How does a binder grip a helical surface where greasy side chains, which gain from burial, lie among charged ones, which need water or a polar partner? This is the problem posed by our target, a GreA/GreB family elongation factor from Gammaproteobacteria.

Target sequence: MLSSSNSLINNSVFVSEQGFAALQEQLNTTQARYLDVCEQRRIAHELSGDGWHDNPEFNRQQQMEAFLNGEVKRLLQNLDKAKIFTIQEHARPTDKVWLGSVVEVEVTDCVTGNSHNETWEIVGHGESNAELKKLAYDVPLARAILTLQADDCSDEFMLRGQEVFITVLNLYSSRQQAGLGE

Starting nanobody: QVQLVESGGGLVQAGGSLRLSCAASESISSFKSMGWFRQAPGPEREFVATILIILNTTYYRNSVKGRFTISRDNAKNTVYLQMNNMKPEDTAVYYCAATKKPSILDAEDYDYWGQGTQVTVSS

This is the structural model for those sequences.
């Protein structure tokens, strides 16, 4: 069974150093908003007593507070599970698709049989950037090919509304080798 | 069984300083967050300051920021609250709290509480 590798991936949130810093910034920003909303509600209560009955603005504030609280807890859980990874540009993984791989794939439409090639760098959680050909390891396409070797095929899955399977064509040791730029 | 024991409370004149201590019966590293809440007359315990252990970062209620400092001593399993430039509105029972859940300011997420220590600021 291949469950141990997938279990490790599912139990952790992999990020670059920059991605980890972005999660910390999101936490601090969201926490500051949450604290501010809680203080505004407290001050309004002290000034008005229980005059907030059946006020649509009061309901909106409660919904915002609940949303921000949930976001803080989600970010805390991600940071608690975070694992930082680093990649040397000229020594990227080539034995299988993994964190930091530069992979060329063939995407085949299961209905029509039509196919096209895509090339991606596999990056950390929340670090996708289509213009730079960066694909987070935890989005559908990347999840379908993670751990596959060159010439392996993925299972069938839905990608952008189409049922496809993916064939790993090449694993490159650098972005330059794949023609992506640095 | 986790036990938290506060000390250092008492009477201080406005503008003065106090330092609260909270000794834990187990390693501070076993918690995700630890810190201080306070309760003046009223139903709610309000957030004062916490250390988010997993990031070693500190968070403060806005009204105490710049005046209060939370710190820890892992060797003594103790968290401190240094309270400077105290004001009459800081008068409350101060509670040490800790949790094994990720949290910062929500008292309902804190599973372990001390018995509280009275802090009174006279004008």
């Amino acid at each position: 069974m291949l469950s141990s590798s997938n279990s490790l991936i599912n139990n952790s949130v992999f990020v670059s150093e920059q991605g980890f810093a972005a999660l910390q910034e999101q936490l601090n920003t969201t926490q500051a908003r949450y604290l501010d909303v809680c203080e505004q509600r407290r001050i309004a209560h002290e000034l008005s007593g229980d005059g907030w009955h059946d006020n649509p603005e009061f309901n909106r504030q409660q919904q915002m507070e609940a949303f921000l609280n949930g976001e803080v807890k989600r970010l805390l859980q991600n940071l608690d599970k975070a694992k930082i990874f680093t990649i040397q540009e000229h020594a990227r993984p080539t034995d299988k698709v993994w964190l930091g791989s530069v992979v060329e794939v063939e995407v085949t439409d299961c209905v029509t049989g039509n196919s096209h090639n895509e090339t991606w760098e596999i990056v950390g959680h929340g670090e996708s950037n289509a213009e730079l050909k960066k694909l987070a390891y935890d989005v559908p396409l990347a999840r379908a090919i993670l751990t596959l070797q060159a010439d392996d095929c993925s299972d069938e899955f839905m990608l952008r509304g189409q049922e496809v399977f993916i064939t790993v064509l090449n694993l490159y040791s650098s972005r330059q080798q794949a023609g992506l730029g640095e | 069984q986790v036990q938290l024991v506060e000390s250092g409370g008492g009477l201080v004149q406005a503008g003065g300083s106090l330092r609260l201590s909270c000794a834990a019966s187990e390693s501070i590293s076993s918690f995700k967050s630890m810190g201080w809440f306070r309760q003046a007359p009223g139903p709610e315990r309000e957030f004062v300051a916490t250390i988010l252990i997993i990031l070693n970062t500190t968070y403060y209620r806005n009204s105490v920021k710049g005046r209060f400092t939370i710190s820890r001593d892992n060797a003594k399993n103790t968290v401190y609250l240094q309270m400077n430039n105290m004001k009459p509105e800081d008068t409350a029972v101060y509670y040490c709290a800790a949790t094994k859940k990720p949290s910062i300011l929500d008292a309902e997420d804190y599973d372990y509480w001390g018995q509280g220590t009275q802090v009174t600021v006279s004008s």

Residues are numbered sequentially along each chain, not by an antibody scheme. Every structure and effect described here is a computed prediction, untested by experiment. Each candidate is made from, and compared with, the current lead, initially the starting nanobody.

## Asp106 to Phe

Introducing Asp106 to Phe into the binder's CDR3 sharply decreases its predicted affinity. The aspartate hydrogen-bonds to target Tyr34. A phenyl ring cannot keep that bond, and the variant has no reliable bound structure.

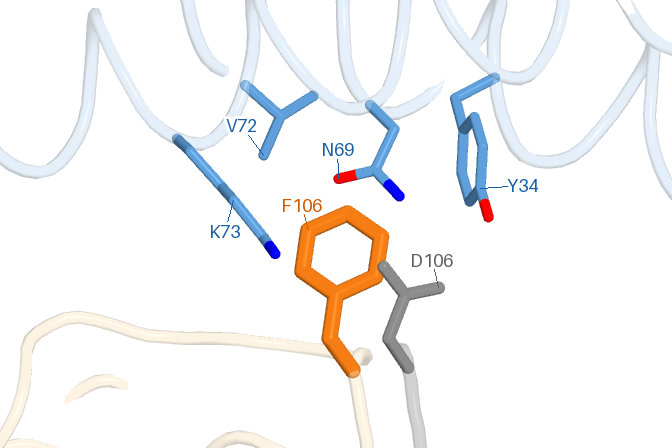
Asp106 to Phe, with the old side chain gray, the new one orange, and target Tyr34, Asn69, Val72 and Lys73 blue. In every panel, a dashed line is a polar contact in that particular model; the description keeps to bonds found in a majority of the models.

## Leu55 to Asn

Changing Leu55 to Asn pushes modelled binding steeply downward. This CDR2 leucine rests against target Phe20, while the variant cannot be placed with confidence. A polar amide is probably a poor substitute against that aromatic ring.

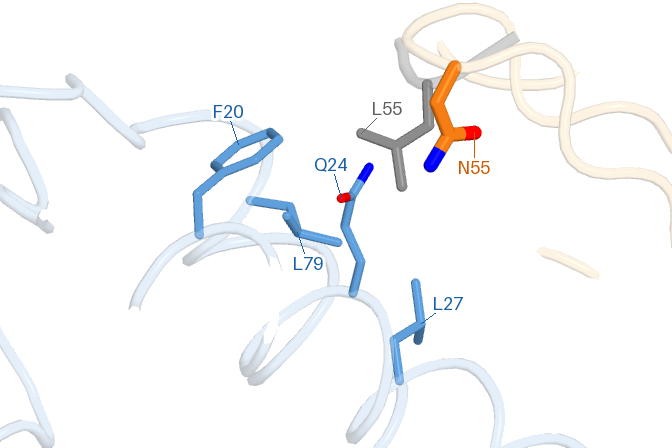
Leu55 to Asn beside target Phe20, Gln24, Leu27 and Leu79.

## Asp106 to Leu

For Asp106 to Leu, the affinity prediction is a large decline from the current lead. Like phenylalanine, leucine offers target Tyr34 no hydrogen-bond partner, and no convincing complex emerges.

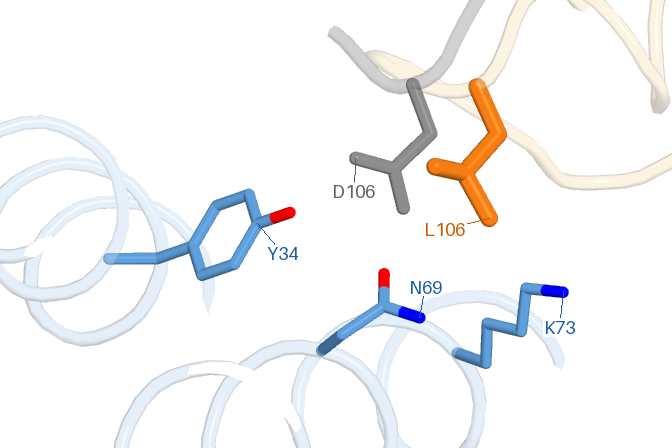
Asp106 to Leu near target Tyr34, Asn69 and Lys73.

## Asp109 to Thr

The computed interaction between the target and the Asp109 to Thr variant suffers greatly. This CDR3 aspartate forms a salt bridge with target Lys73. With neutral threonine the binder's placement becomes uncertain, suggesting that the charge pair matters.

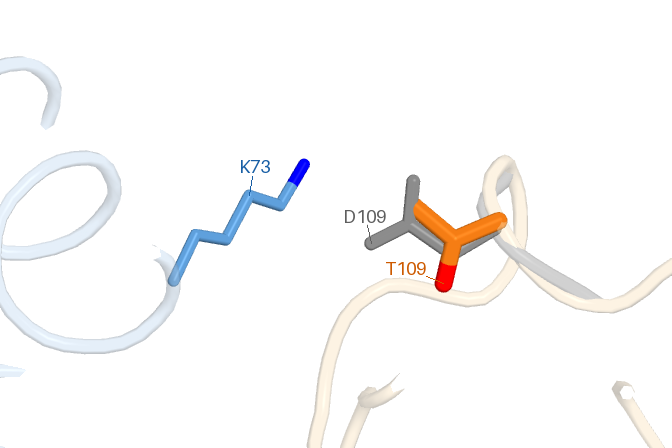
Asp109 to Thr, overlaid on the earlier design's pose, with target Lys73.

## Asp106 to Asn

Taken on its own, Asp106 to Asn is predicted to disfavor binding strongly. Asparagine resembles aspartate and could in principle still hydrogen-bond to target Tyr34, yet no dependable pose results. Similar shape and polarity are apparently not enough.

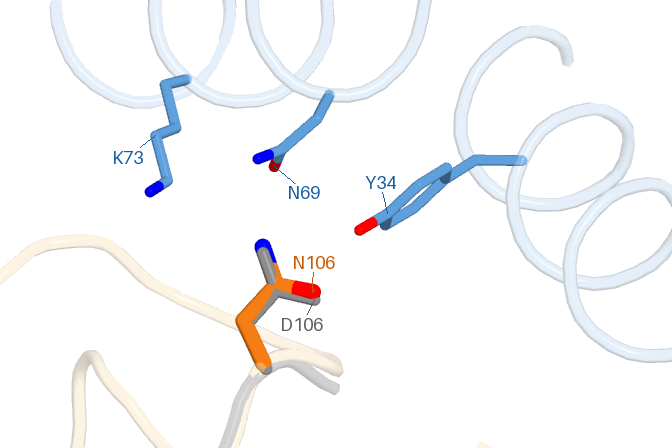
Asp106 to Asn, overlaid on the earlier design's pose, with target Tyr34, Asn69 and Lys73.

## Leu52 to Phe

Introducing Leu52 to Phe into CDR2 decreases expected affinity. Both side chains contact target Leu76, but hydrogen bonds disappear elsewhere, from binder Tyr59 to target Asn28 and from binder Asp106 to target Tyr34. The larger ring may nudge the interface out of alignment.

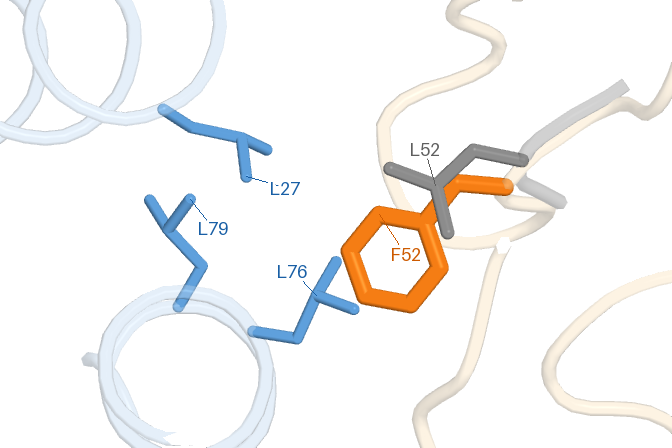
Leu52 to Phe among target Leu27, Leu76 and Leu79.

## Lys32 to Glu

Basically, Lys32 to Glu pushes predicted binding far downward. The CDR1 lysine lies against target Asp80 in a salt bridge. Reversing its charge likely turns attraction into repulsion, and the variant finds no well-defined placement.

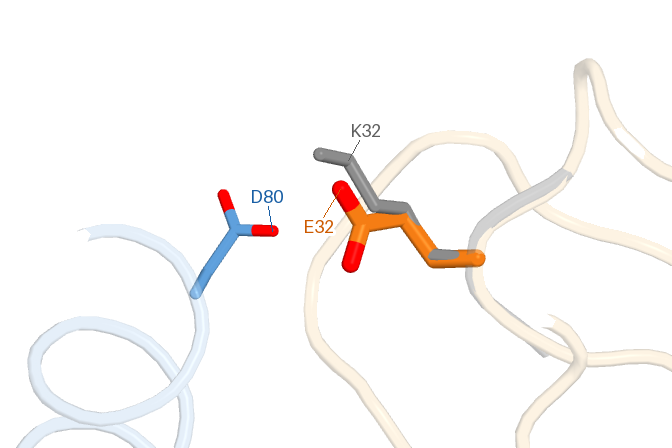
Lys32 to Glu, overlaid on the earlier design's pose, with target Asp80.

## Asp106 to Pro

For Asp106 to Pro, computed affinity shows little departure from the current lead, and the mutation is not kept. Proline gives up the hydrogen bond and only grazes target Tyr34 and Asn69. Binder Pro102 and Leu105 gain packing against target Gln77 and Gln31 respectively, while binder Lys32 and Ile54 lose theirs against target Asp80.

So neither the charge nor the hydrogen bond at 106 is indispensable. Proline may compensate by constraining the loop backbone, as Phe, Leu and Asn cannot.

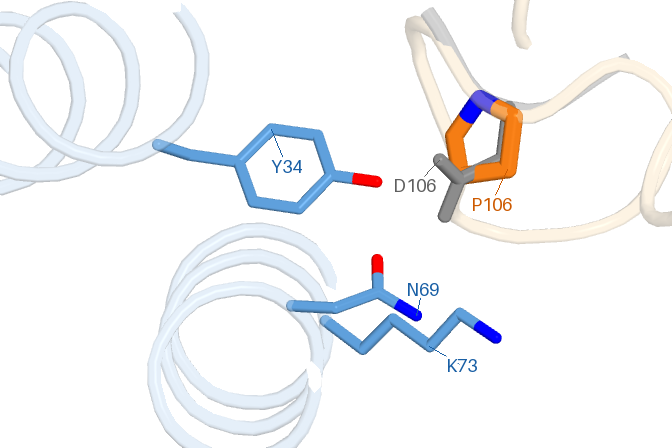
Asp106 to Pro near target Tyr34, Asn69 and Lys73.

## Ser103 to Ile

The modelled interaction between the target and the Ser103 to Ile variant suffers badly. This CDR3 serine only brushes target Leu76, yet the variant has no trustworthy pose. Contacts do not explain so large an effect.

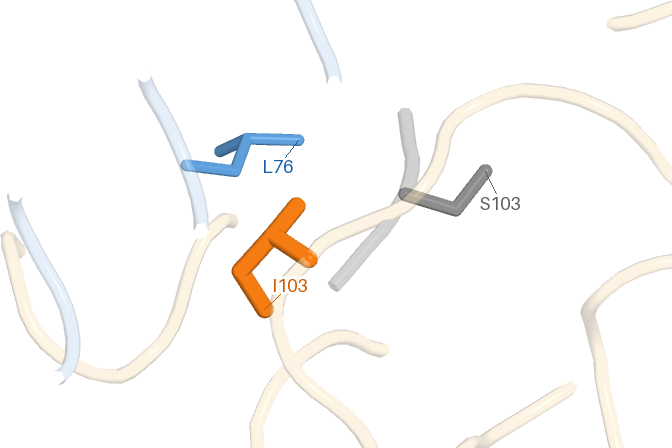
Ser103 to Ile beside target Leu76.

## Leu52 to Ser

By itself, Leu52 to Ser is expected to disfavor binding. Serine loses the contact with target Leu76, and the hydrogen bonds to target Asn28 and Tyr34 vanish again, although binder Leu105 gains contact with target Gln31. With both larger and smaller residues faring worse, leucine's fit seems important.

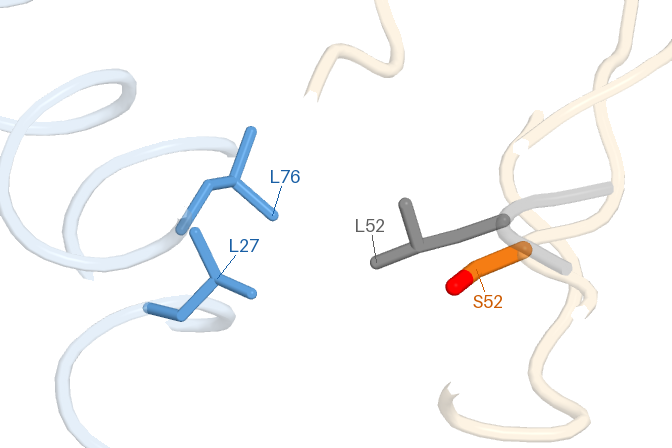
Leu52 to Ser beside target Leu27 and Leu76.

## Leu55 to Arg

Introducing Leu55 to Arg greatly decreases predicted affinity. A long, charged side chain replaces the leucine touching target Phe20, and the complex becomes uncertain. As with asparagine, the likely cause is polarity at a hydrophobic patch.

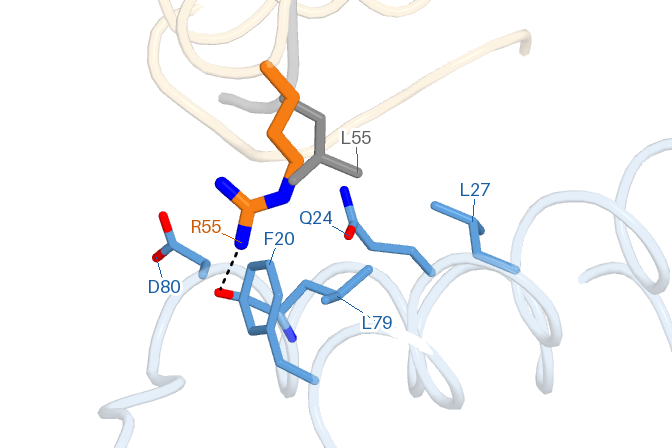
Leu55 to Arg with target Phe20, Gln24, Leu27, Leu79 and Asp80.

## Met34 to Ile

Changing the binder's Met34 to Ile pushes computed binding upward, and this candidate becomes the current lead. Neither residue at this CDR1 position makes lasting contact with the target. Elsewhere, binder Ile54 now meets target Leu79, and binder Pro102 meets target Gln77. The effect is presumably indirect, perhaps from altered packing beneath the loops.

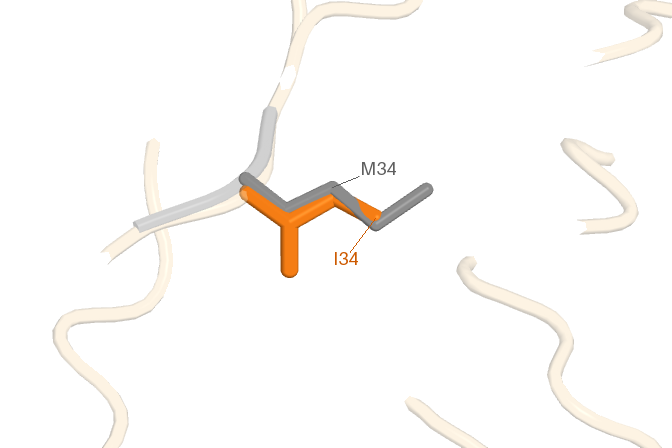
Met34 to Ile, with no target residue close enough to draw.

## Leu105 to Trp

For Leu105 to Trp, the affinity prediction is an improvement over the current lead, so it is carried forward with Ile34. The CDR3 leucine contacts target Tyr34 and Leu35. Tryptophan keeps both, reaches target Gln31 and Val72, and hydrogen-bonds to target Asn69. Its broad ring and NH donor seem suited to this partly polar patch.

Binder Pro102 also gains contact with target Asp80. The gains apparently outweigh losing the salt bridge from binder Arg61 to target Glu39, and the packing of binder Ile54 and Asn62 against target Leu79 and Leu35 respectively.

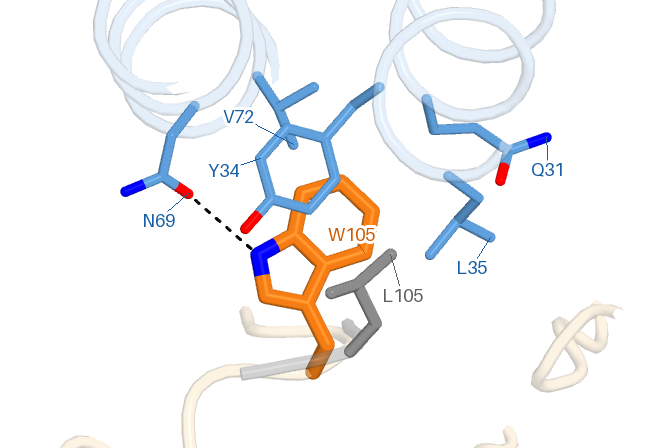
Leu105 to Trp with target Gln31, Tyr34, Leu35, Asn69 and Val72.

## Tyr59 to Trp

The predicted interaction between the target and the Tyr59 to Trp variant suffers. The CDR2 tyrosine hydrogen-bonds to target Asn28 and leans on target Gln31. Tryptophan touches both, plus target Leu27, but loses the bond, while binder Trp105 parts from target Leu35. The added bulk does not seem to repay these losses.

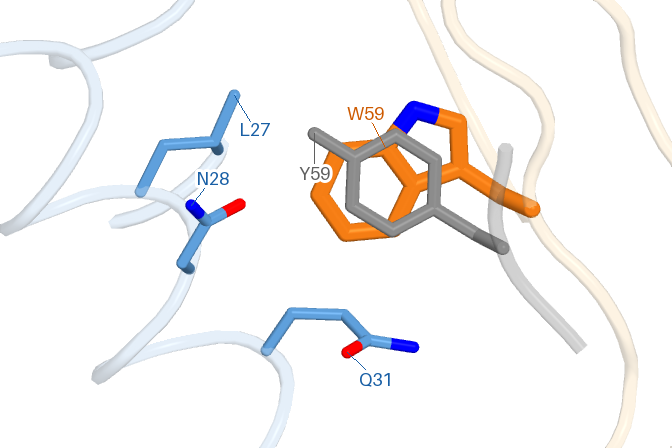
Tyr59 to Trp beside target Leu27, Asn28 and Gln31.

## Pro102 to Phe

Taken alone, Pro102 to Phe is computed to disfavor binding heavily. The CDR3 proline sits against target Leu76 and Asp80, and phenylalanine adds target Gln77. Binder Asn62 and Ile104 also pick up target Leu35 and Val72 respectively. However, binder Leu55 leaves target Phe20 and Gln24, and binder Lys32 loses packing against target Asp80. A local gain may be displacing more valuable contacts.

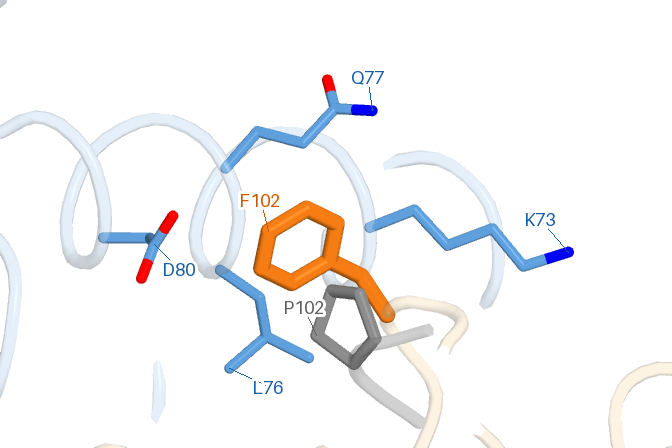
Pro102 to Phe, with the old binder overlaid on the new pose, near target Lys73, Leu76, Gln77 and Asp80.

## Ser103 to Asp

Introducing Ser103 to Asp sharply decreases modelled affinity. Serine has only a glancing contact with target Leu76, and the variant yields no credible complex. Contacts again give no explanation, but since isoleucine also fares badly, the loop may need a small, neutral residue here.

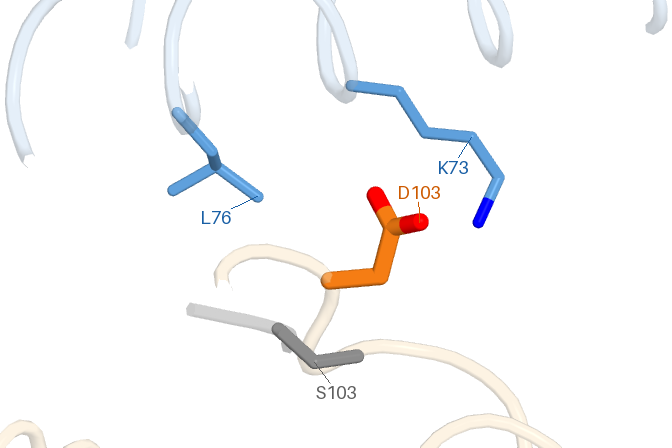
Ser103 to Asp, overlaid on the earlier design's pose, with target Lys73 and Leu76.

## What this target wants

The best design carries Met34 to Ile and Leu105 to Trp, and is predicted to bind far better than the start, with a confidently modelled interface.

Final sequence: QVQLVESGGGLVQAGGSLRLSCAASESISSFKSIGWFRQAPGPEREFVATILIILNTTYYRNSVKGRFTISRDNAKNTVYLQMNNMKPEDTAVYYCAATKKPSIWDAEDYDYWGQGTQVTVSS

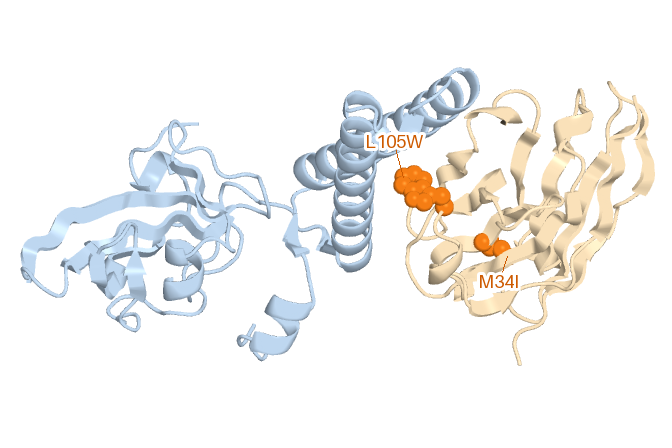
The final complex, with the target pale blue, the binder pale orange, and its Ile34 and Trp105 side chains as orange spheres.

The predictions favor a closely fitted hydrophobic center: binder Leu52, Pro102 and Ile104 around target Leu76, and binder Leu55 against target Phe20. They reward tryptophan at binder position 105, which combines packing with a hydrogen bond, and isoleucine at 34, away from the interface.

Around that center they favor matched polar partners: binder Lys32 for target Asp80, binder Tyr59 for target Asn28, and binder Asp109 for target Lys73. In the final model, binder Asp106 also pairs with that lysine, and proline is its only tolerated replacement among those tried.

In the binder, the predictions argue against polar residues at 55, charge reversal at 32, charge removal at 109, resizing Leu52 and replacing Ser103. Larger rings at 59 and 102 also fare worse, so added bulk is best judged by its effect on the whole interface.